Researcher: The target is a response regulator receiver domain-containing protein from Halostagnicola, and the binder is an 81-residue minibinder.

Target sequence: MRQGTADDSNGDVLVVDDDPRLADLFAAWLEPNWTVQTAYDGEQALETVDDSTEVVLLDRRMSGLSGDEVLSLLRASGYDCYVIIVSAIDPSTERLEADWDDYLVKPISKATLLEKIERVTAQRACRTTDREGNPVDSPVN

Starting binder: SKRKRRELRRMLRRIKKARKELEEYDEDIETQIRFLRKILNDEEFFEELSDEELEYLGILVEVNEDYVKKKIKKKKKKKNQ

Modelled complex:
Amino acid sequence: MRQGTADDSNGDVLVVDDDPRLADLFAAWLEPNWTVQTAYDGEQALETVDDSTEVVLLDRRMSGLSGDEVLSLLRASGYDCYVIIVSAIDPSTERLEADWDDYLVKPISKATLLEKIERVTAQRACRTTDREGNPVDSPVN
Amino acid sequence: SKRKRRELRRMLRRIKKARKELEEYDEDIETQIRFLRKILNDEEFFEELSDEELEYLGILVEVNEDYVKKKIKKKKKKKNQ
């Protein structure tokens, strides 16, 4: 349950990683600027995601449901959140399912992660303006 | 920077030791080890890493080490059945 941030300009980000240290680290990196939730496995991620979720940062290698499986289930359920797969392996060396929106190779730069999520959430705020929007033609704040 | 480099090297040695005990190939672990070795051998690139990035790398190494230890434990449990 969220509290305190009920502002349309902030995106909801879901961080999914089966090691709490990494999930909590990424959440700490993002929390100054976004409303962040964490899930520590694929089943919890599917229970946590909702229509307000704009971005999912999704670890590929997890016990139980893999990141690829979670992504497939998200799309099958009709969610159109922006999904960023996080993996140690570059996708060019593997034939991953093509449903992800973006991919980050571990180790992840904090600056790169923040820039990517900032760009996506700013574009969604301007283009979708709460629900739908237009492409931003100005720098992201 | 010298201090952080030494610390990361010690952590890398621990994960390599755990990997050796696993006696099983894991592409994710091998890729992480290759990357860490590369940056630790490239002093110029290593010095470009921020303190936050070094902290993250330390946690990542610990997570990967724990992953390998869990696999070893699971393997021993199956063997004893």
């Amino acid at each position: 349950m969220r509290q305190g941030t009920a502002d349309d300009s902030n995106g909801d980000v879901l961080v999914v990683d089966d090691d709490p240290r990494l999930a909590d680290l990424f959440a700490a990196w993002l929390e100054p600027n976004w409303t962040v939730q964490t899930a520590y496995d694929g089943e919890q991620a599917l229970e946590t995601v909702d229509d307000s979720t704009e971005v999912v940062l999704l670890d590929r290698r997890m016990s139980g449901l893999s990141g690829d499986e979670v992504l497939s289930l998200l799309r099958a359920s009709g969610y159109d959140c922006y999904v960023i797969i996080v993996s140690a392996i570059d996708p060019s060396t593997e034939r991953l399912e093509a449903d992800w929106d973006d991919y980050l190779v571990k180790p992840i730069s904090k600056a790169t992660l923040l820039e990517k999520i900032e760009r996506v959430t700013a574009q969604r705020a301007c283009r979708t303006t709460d629900r739908e929007g237009n492409p931003v033609d100005s720098p992201v704040n | 920077s010298k201090r952080k480099r030494r610390e990361l090297r010690r952590m890398l040695r621990r994960i390599k030791k755990a990997r050796k005990e696993l006696e099983e190939y894991d592409e994710d672990i091998e890729t992480q080890i290759r990357f860490l070795r590369k940056i630790l051998n490239d002093e110029e690139f290593f010095e470009e890493l921020s303190d936050e990035e070094l902290e993250y790398l330390g946690i990542l190494v610990e997570v990967n080490e724990d992953y390998v230890k869990k696999k070893i434990k699971k393997k021993k449990k199956k063997k004893n059945q």

How does the starting design sit?

Modeller: Every structure and effect here is computed rather than measured, based on how a prediction model rates the interface. The binder uses its second and fourth helices. On helix 4, Tyr56 nestles among the target's Leu22, Leu25, Phe26, Trp29, Pro107 and Ile108, with Ile59, Leu60 and Val63 extending the nonpolar contact. Helix 2 lies against the target's Ala88, Ile89 and Pro107. Around this, acidic binder residues pair with the target's Arg21, Arg61 and Lys110.

Researcher: What does Tyr56→His do to the binder?

Modeller: Predicted affinity falls sharply. Tyrosine fills a hydrophobic pocket and hydrogen-bonds to the backbone of the target's Ile108, whereas the mutant cannot be placed reliably. Histidine is probably too small and polar to substitute.

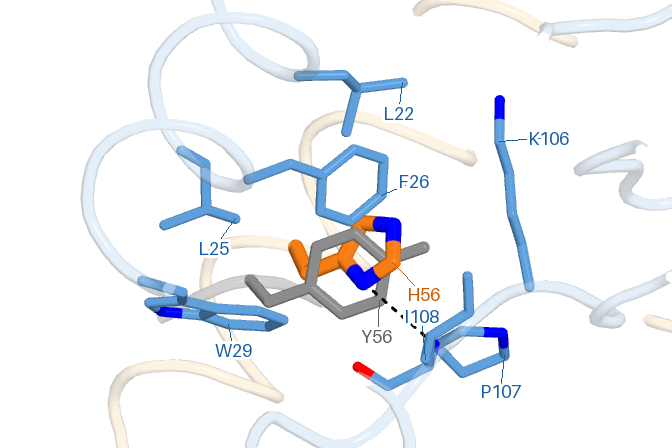
Tyr56→His among target residues including Leu22, Trp29 and Ile108, with the old side chain gray, the new one orange and the target's residues blue. Here and below, any dashes link polar atoms that lie close in one sampled model; a bond that most other predictions lack is treated as absent in the text.

Researcher: And Tyr56→Val?

Modeller: This mutant is also predicted to bind far worse, with no dependable binding position. Valine is hydrophobic, but short and unable to make a side-chain hydrogen bond, so the pocket seems to need more than greasiness.

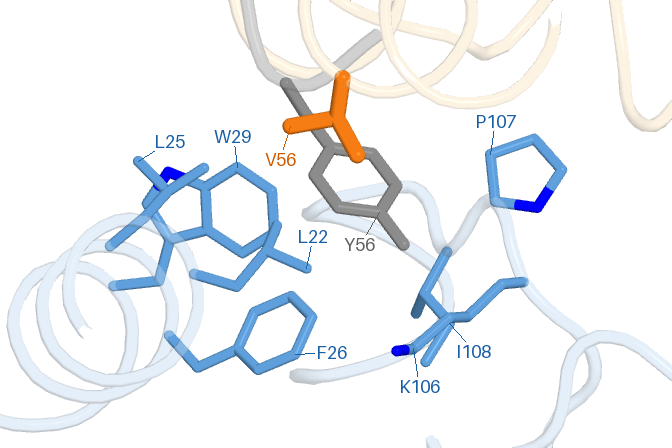
Tyr56→Val beside the target's Leu22, Phe26, Trp29 and Ile108.

Researcher: What about Asp26→Gln, in the loop before helix 2?

Modeller: It is predicted to be very harmful. The model no longer settles on a placement, although Asp26 has no consistent target contact in the starting design. The contacts leave this unexplained.

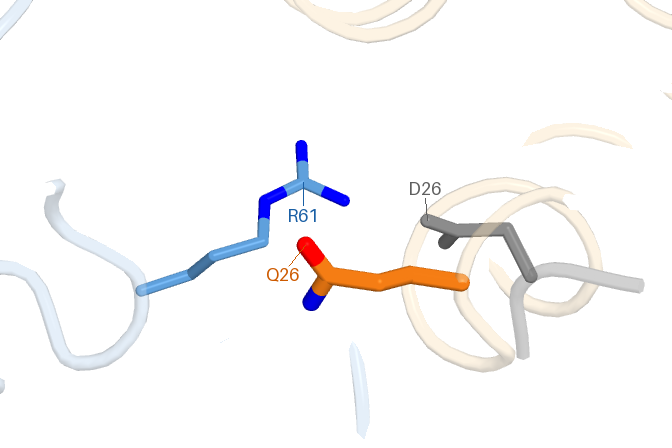
Asp26→Gln near the target's Arg61, with the mutant laid onto the earlier design's pose.

Researcher: How does Ile59→Tyr fare on helix 4?

Modeller: By the model, it is much less likely to bind. Isoleucine rests against the target's Arg21 and Leu22, while the mutant's position is uncertain. A long aromatic side chain may not fit there.

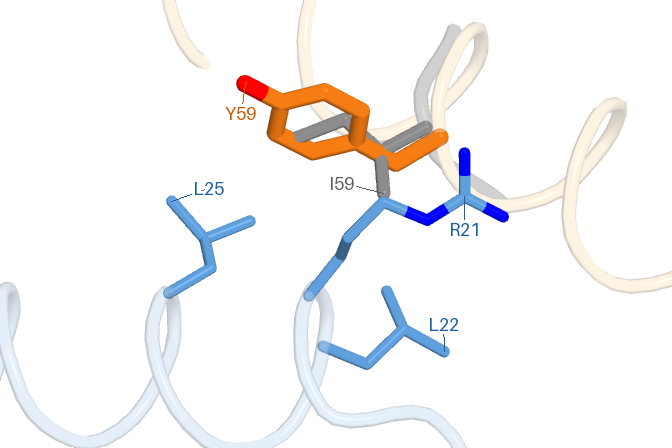
Ile59→Tyr beside the target's Arg21, Leu22 and Leu25.

Researcher: Further along that helix, what does Asp66→Glu do?

Modeller: Predicted affinity rises greatly, making this the best design so far. Either acid forms a salt bridge with the target's Arg21 and lies near the like charge of its Asp19. Elsewhere, the binder's Asp28 gains a bridge to the target's Lys106, and the binder's Gln32 leaves the target's Ala88. Glutamate's extra reach and stronger helix preference may let the binder seat better.

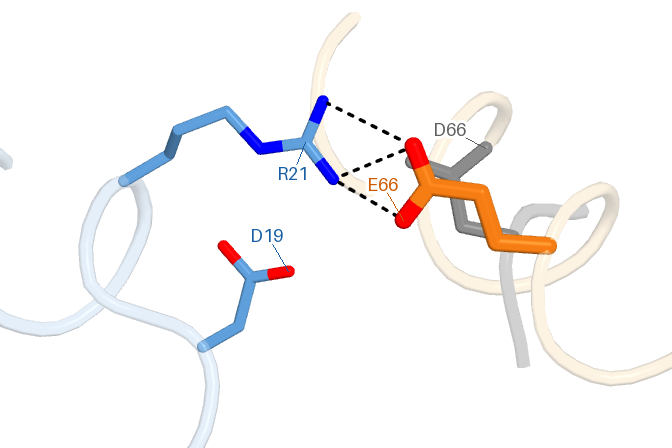
Asp66→Glu with the target's Asp19 and Arg21.

Researcher: With Glu66 kept, what about Asp26→Glu, Leu57→Phe and Ile59→His?

Modeller: The combination is predicted to bind far worse. In the best design so far, Asp26 pairs with the target's Arg61, Leu57 touches its Pro107, and Ile59 meets its Arg21 and Leu22. The mutant has no trustworthy placement, and blame cannot be divided among the three.

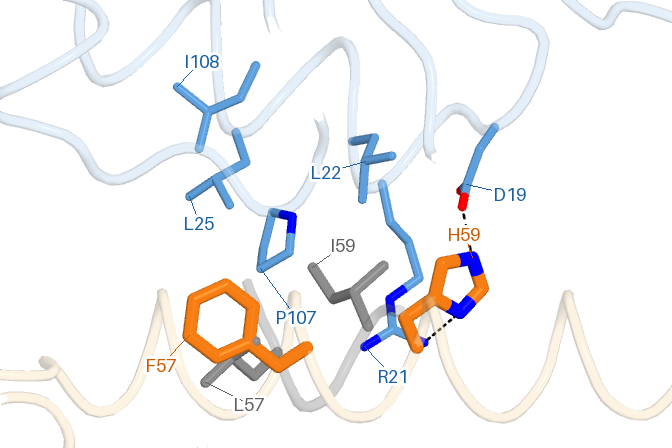
Ile59→His and Leu57→Phe near the target's Arg21, Leu22 and Pro107.

Researcher: And Leu60→Ile, Glu62→Ala and Glu66→Ile?

Modeller: Together they are predicted to be very harmful, and the model cannot dock the mutant convincingly. Both glutamates that pair with the target's Arg21 are gone, and the side chain against its Leu22 and Pro107 changes shape. The lost charges are a plausible cause, but are not tested separately.

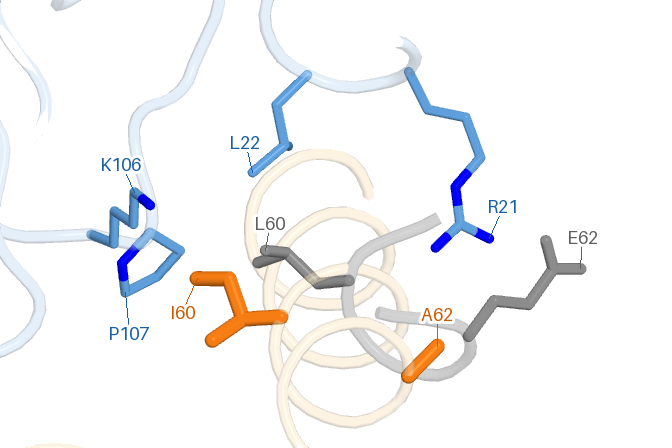
Leu60→Ile and Glu62→Ala with the target's Arg21, Leu22, Lys106 and Pro107.

Researcher: What happens with Asp26→Trp, Glu27→Ile and Asp28→Ala?

Modeller: Predicted affinity drops steeply. Ile27 still touches the target's Ile89, but Trp26 gives up the bridge to its Arg61. Ala28 loses the bridges to its Arg61 and Lys106 and only grazes its Ala88. The binder's Glu66 also parts from the target's Arg21. A little added contact elsewhere apparently cannot replace these charge pairs.

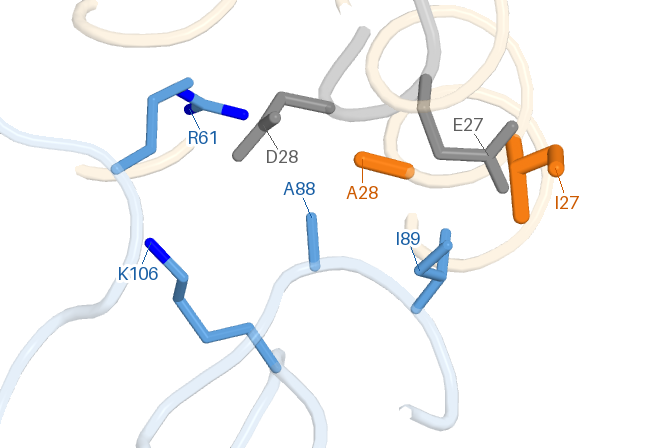
Asp28→Ala and Glu27→Ile beside the target's Arg61, Ala88, Ile89 and Lys106.

Researcher: How about Asp28→His, Glu55→Asp and Leu57→Ile?

Modeller: That mutant is much less likely to bind, by the model. His28 hydrogen-bonds to the target's Arg61, but the salt bridges from binder positions 26 and 28 disappear. The shorter Asp55 loses the target's Leu25, and Ile57 only brushes its Pro107. Any of these losses could contribute.

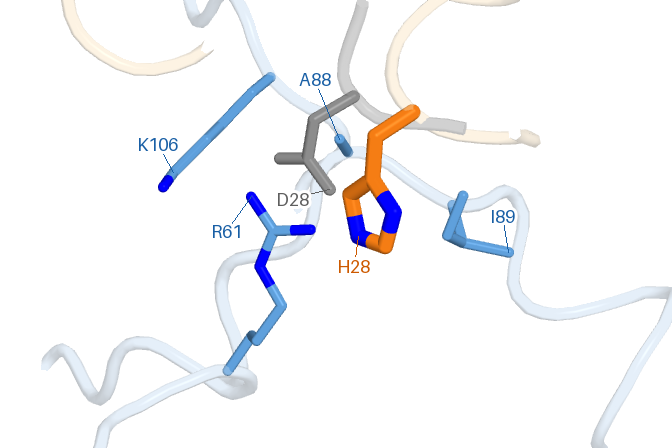
Asp28→His with the target's Arg61, Ala88, Ile89 and Lys106.

Researcher: What do Glu27→Pro, Thr31→Ala and Glu53→Asp do?

Modeller: They are predicted to be helpful, and this becomes the best design so far. Pro27 keeps the contact with the target's Ile89, and Ala31 sits against its Ala88, which threonine only skimmed. Asp53 trades the target's Trp29 for Ser109 while keeping a hydrogen bond to the Lys110 backbone. Proline may steady the start of helix 2 and alanine may fit more snugly, but the gain belongs to the set.

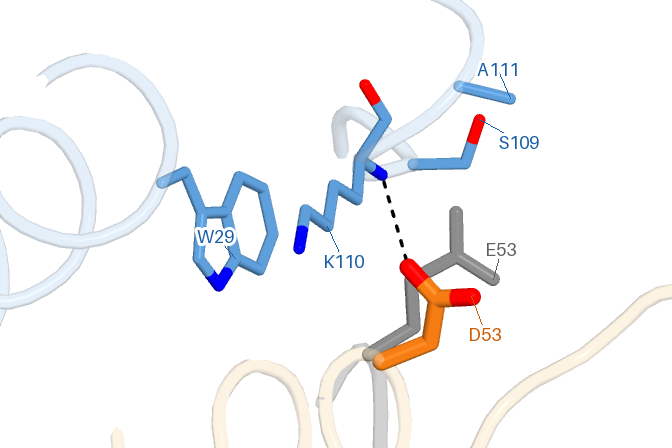
Glu53→Asp near the target's Trp29, Ser109 and Lys110.

Researcher: Carrying those forward, what about Glu52→Asp?

Modeller: Predicted affinity is essentially unchanged. Aspartate retains the salt bridge with the target's Lys110 and adds a contact with its Trp29. Either acid seems to serve, and the best design so far keeps Glu52.

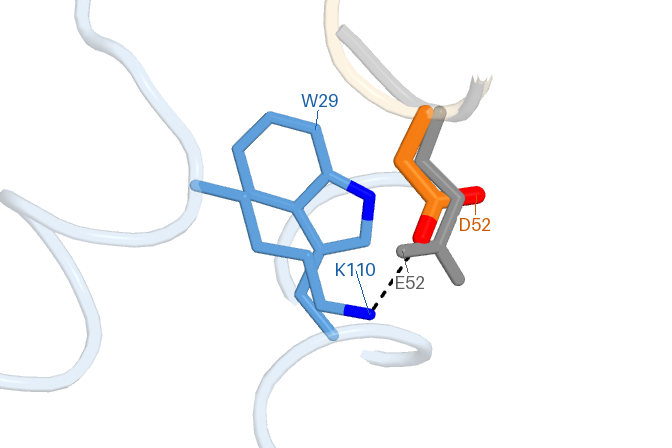
Glu52→Asp beside the target's Trp29 and Lys110.

Researcher: And Tyr56→Phe, Ile59→Gln and Tyr67→Glu?

Modeller: The mutant is predicted to bind much worse, and its placement is unreliable. Phe56 cannot hydrogen-bond to the target's Ile108, Gln59 puts a polar group where isoleucine met its Leu22, and Glu67 removes the ring against its Arg61. With three mutations, this does not establish that Tyr56's hydroxyl is essential.

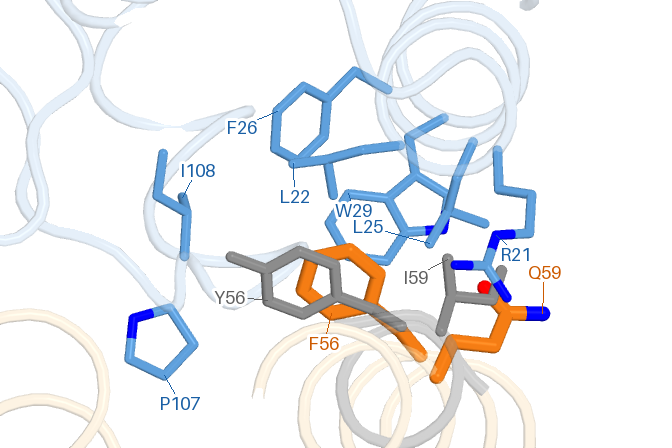
Tyr56→Phe and Ile59→Gln among target residues including Arg21, Leu22, Trp29 and Ile108.

Researcher: What about Lys17→Arg, Asp28→Tyr and Leu60→Glu?

Modeller: Predicted affinity falls a long way. Position 17 stays off the interface. Glu60 leaves the target's Pro107 and pairs with its Lys106, but Tyr28 forfeits the bridges to its Arg61 and Lys106. The binder's Asp26, Ala31 and Glu55 lose contacts too, so one new charge pair seems poor compensation.

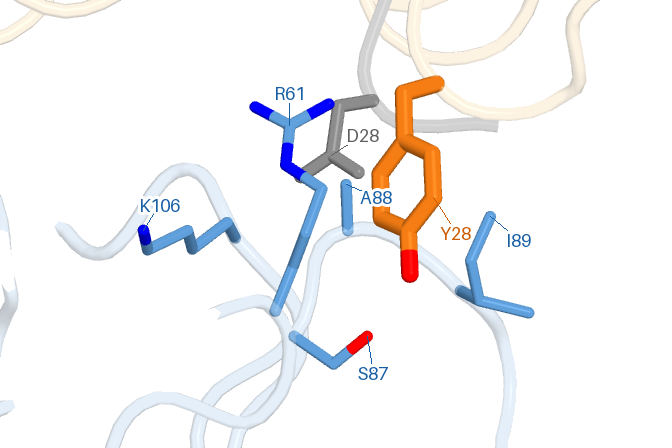
Asp28→Tyr near the target's Arg61, Ala88, Ile89 and Lys106.

Researcher: What does Leu60→Glu do alone?

Modeller: It is predicted to be very harmful. Here glutamate touches the target's Pro107, as leucine does, and forms no salt bridge. Placing a charge against this nonpolar surface is probably costly.

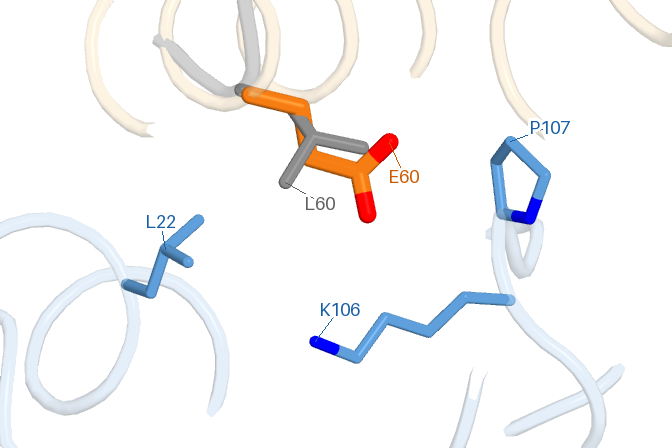
Leu60→Glu with the target's Leu22, Lys106 and Pro107.

Researcher: And Asp28→Tyr alone?

Modeller: By the model, binding is far less likely. Tyrosine still touches the target's Arg61 and Ala88 and hydrogen-bonds to its Ser87, but both salt bridges vanish, and the binder's Ala31 loses its contact. This suggests that the site needs a compact acid.

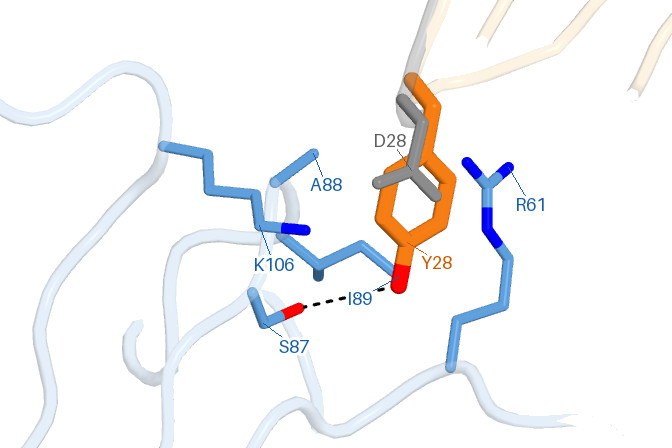
Asp28→Tyr beside the target's Arg61, Ser87, Ala88 and Lys106.

Researcher: How does Lys16→Glu fare, on helix 1?

Modeller: It is predicted to bind far worse. Neither residue makes lasting contact with the target, yet the binder's Asp28 and Glu52 lose their bridges to the target's Lys106 and Lys110, respectively. The charge reversal may disturb the binder's own structure, though the contacts do not show how.

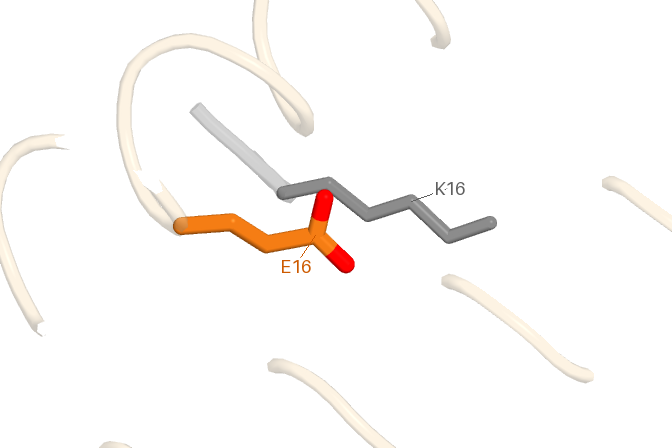
Lys16→Glu, with no target residue close enough to be drawn.

Researcher: What about Tyr67→Phe?

Modeller: That is predicted to be harmless, with no real gain. Both rings lie against the target's Arg61, so the hydroxyl appears dispensable. The best design so far retains Tyr67.

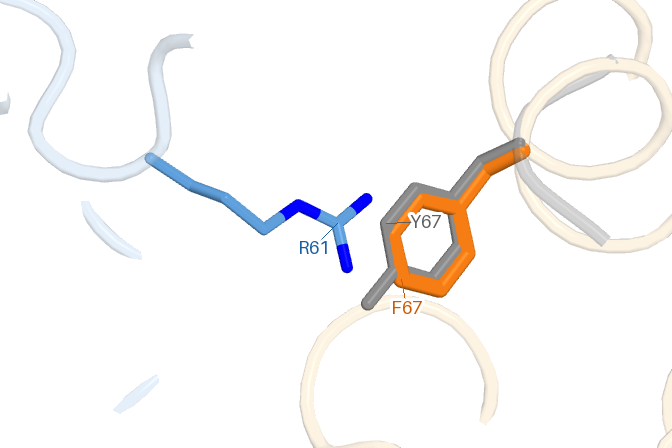
Tyr67→Phe beside the target's Arg61.

Researcher: And Glu23→Gly, Asp28→Tyr and Tyr67→Phe together?

Modeller: Predicted affinity falls heavily. Loop position 23 has no regular target contact either way, and Phe67 stays against the target's Arg61. Tyr28 again exchanges two salt bridges for a hydrogen bond to the target's Ser87. Given the single mutants, Asp28→Tyr is probably enough to explain the drop.

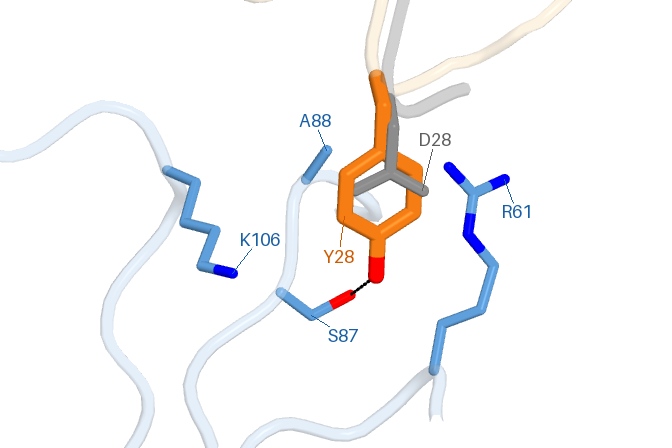
Asp28→Tyr with the target's Arg61, Ser87, Ala88 and Lys106.

Researcher: What do Asp26→Trp, Phe35→Val and Glu55→Val do?

Modeller: The set is predicted to be strongly harmful. Val35 still reaches the target's Pro107, but Val55 loses its Leu25. The target's Arg61 loses the salt bridge from binder position 26, along with contacts from the binder's Asn64 and Tyr67. Unravelling that cluster may be the cause, though no mutation is isolated.

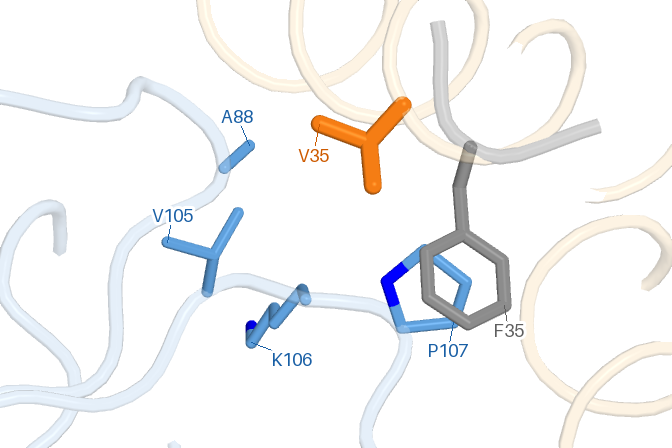
Phe35→Val near the target's Ala88, Lys106 and Pro107, with the old binder laid onto the new pose.

Researcher: Which design comes out best overall?

Modeller: The one carrying Asp66→Glu, Glu27→Pro, Thr31→Ala and Glu53→Asp. It is predicted to bind far better than the start, with a confidently modelled interface.

Final binder: SKRKRRELRRMLRRIKKARKELEEYDPDIEAQIRFLRKILNDEEFFEELSDEDLEYLGILVEVNEEYVKKKIKKKKKKKNQ

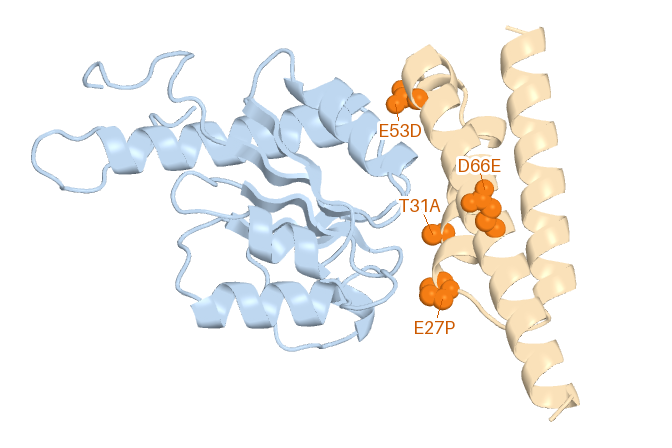
The whole final complex, with the target pale blue, the binder pale orange and the side chains that differ from the start as orange spheres.

Researcher: So what does this target want from a binder?

Modeller: The predictions favor a nonpolar center ringed by acids. The binder's Tyr56 fills the pocket between the target's Leu22, Trp29 and Ile108, supported by aliphatic Ile59 and Leu60. Around it, the binder's Asp26 and Asp28 pair with the target's Arg61, and Asp28 also reaches its Lys106. Glu62 and Glu66 meet the target's Arg21, with glutamate clearly preferred to aspartate at 66. Either acid serves at binder position 52, facing the target's Lys110, and either tyrosine or phenylalanine at 67. Pro27, Ala31 and Asp53 are favored as a group.

The predictions argue against shrinking Tyr56, putting tyrosine at 59 or glutamate at 60, and replacing the aspartates at 26 and 28. They also disfavor reversing the charge of the binder's Lys16, a reminder that residues away from the interface can still matter.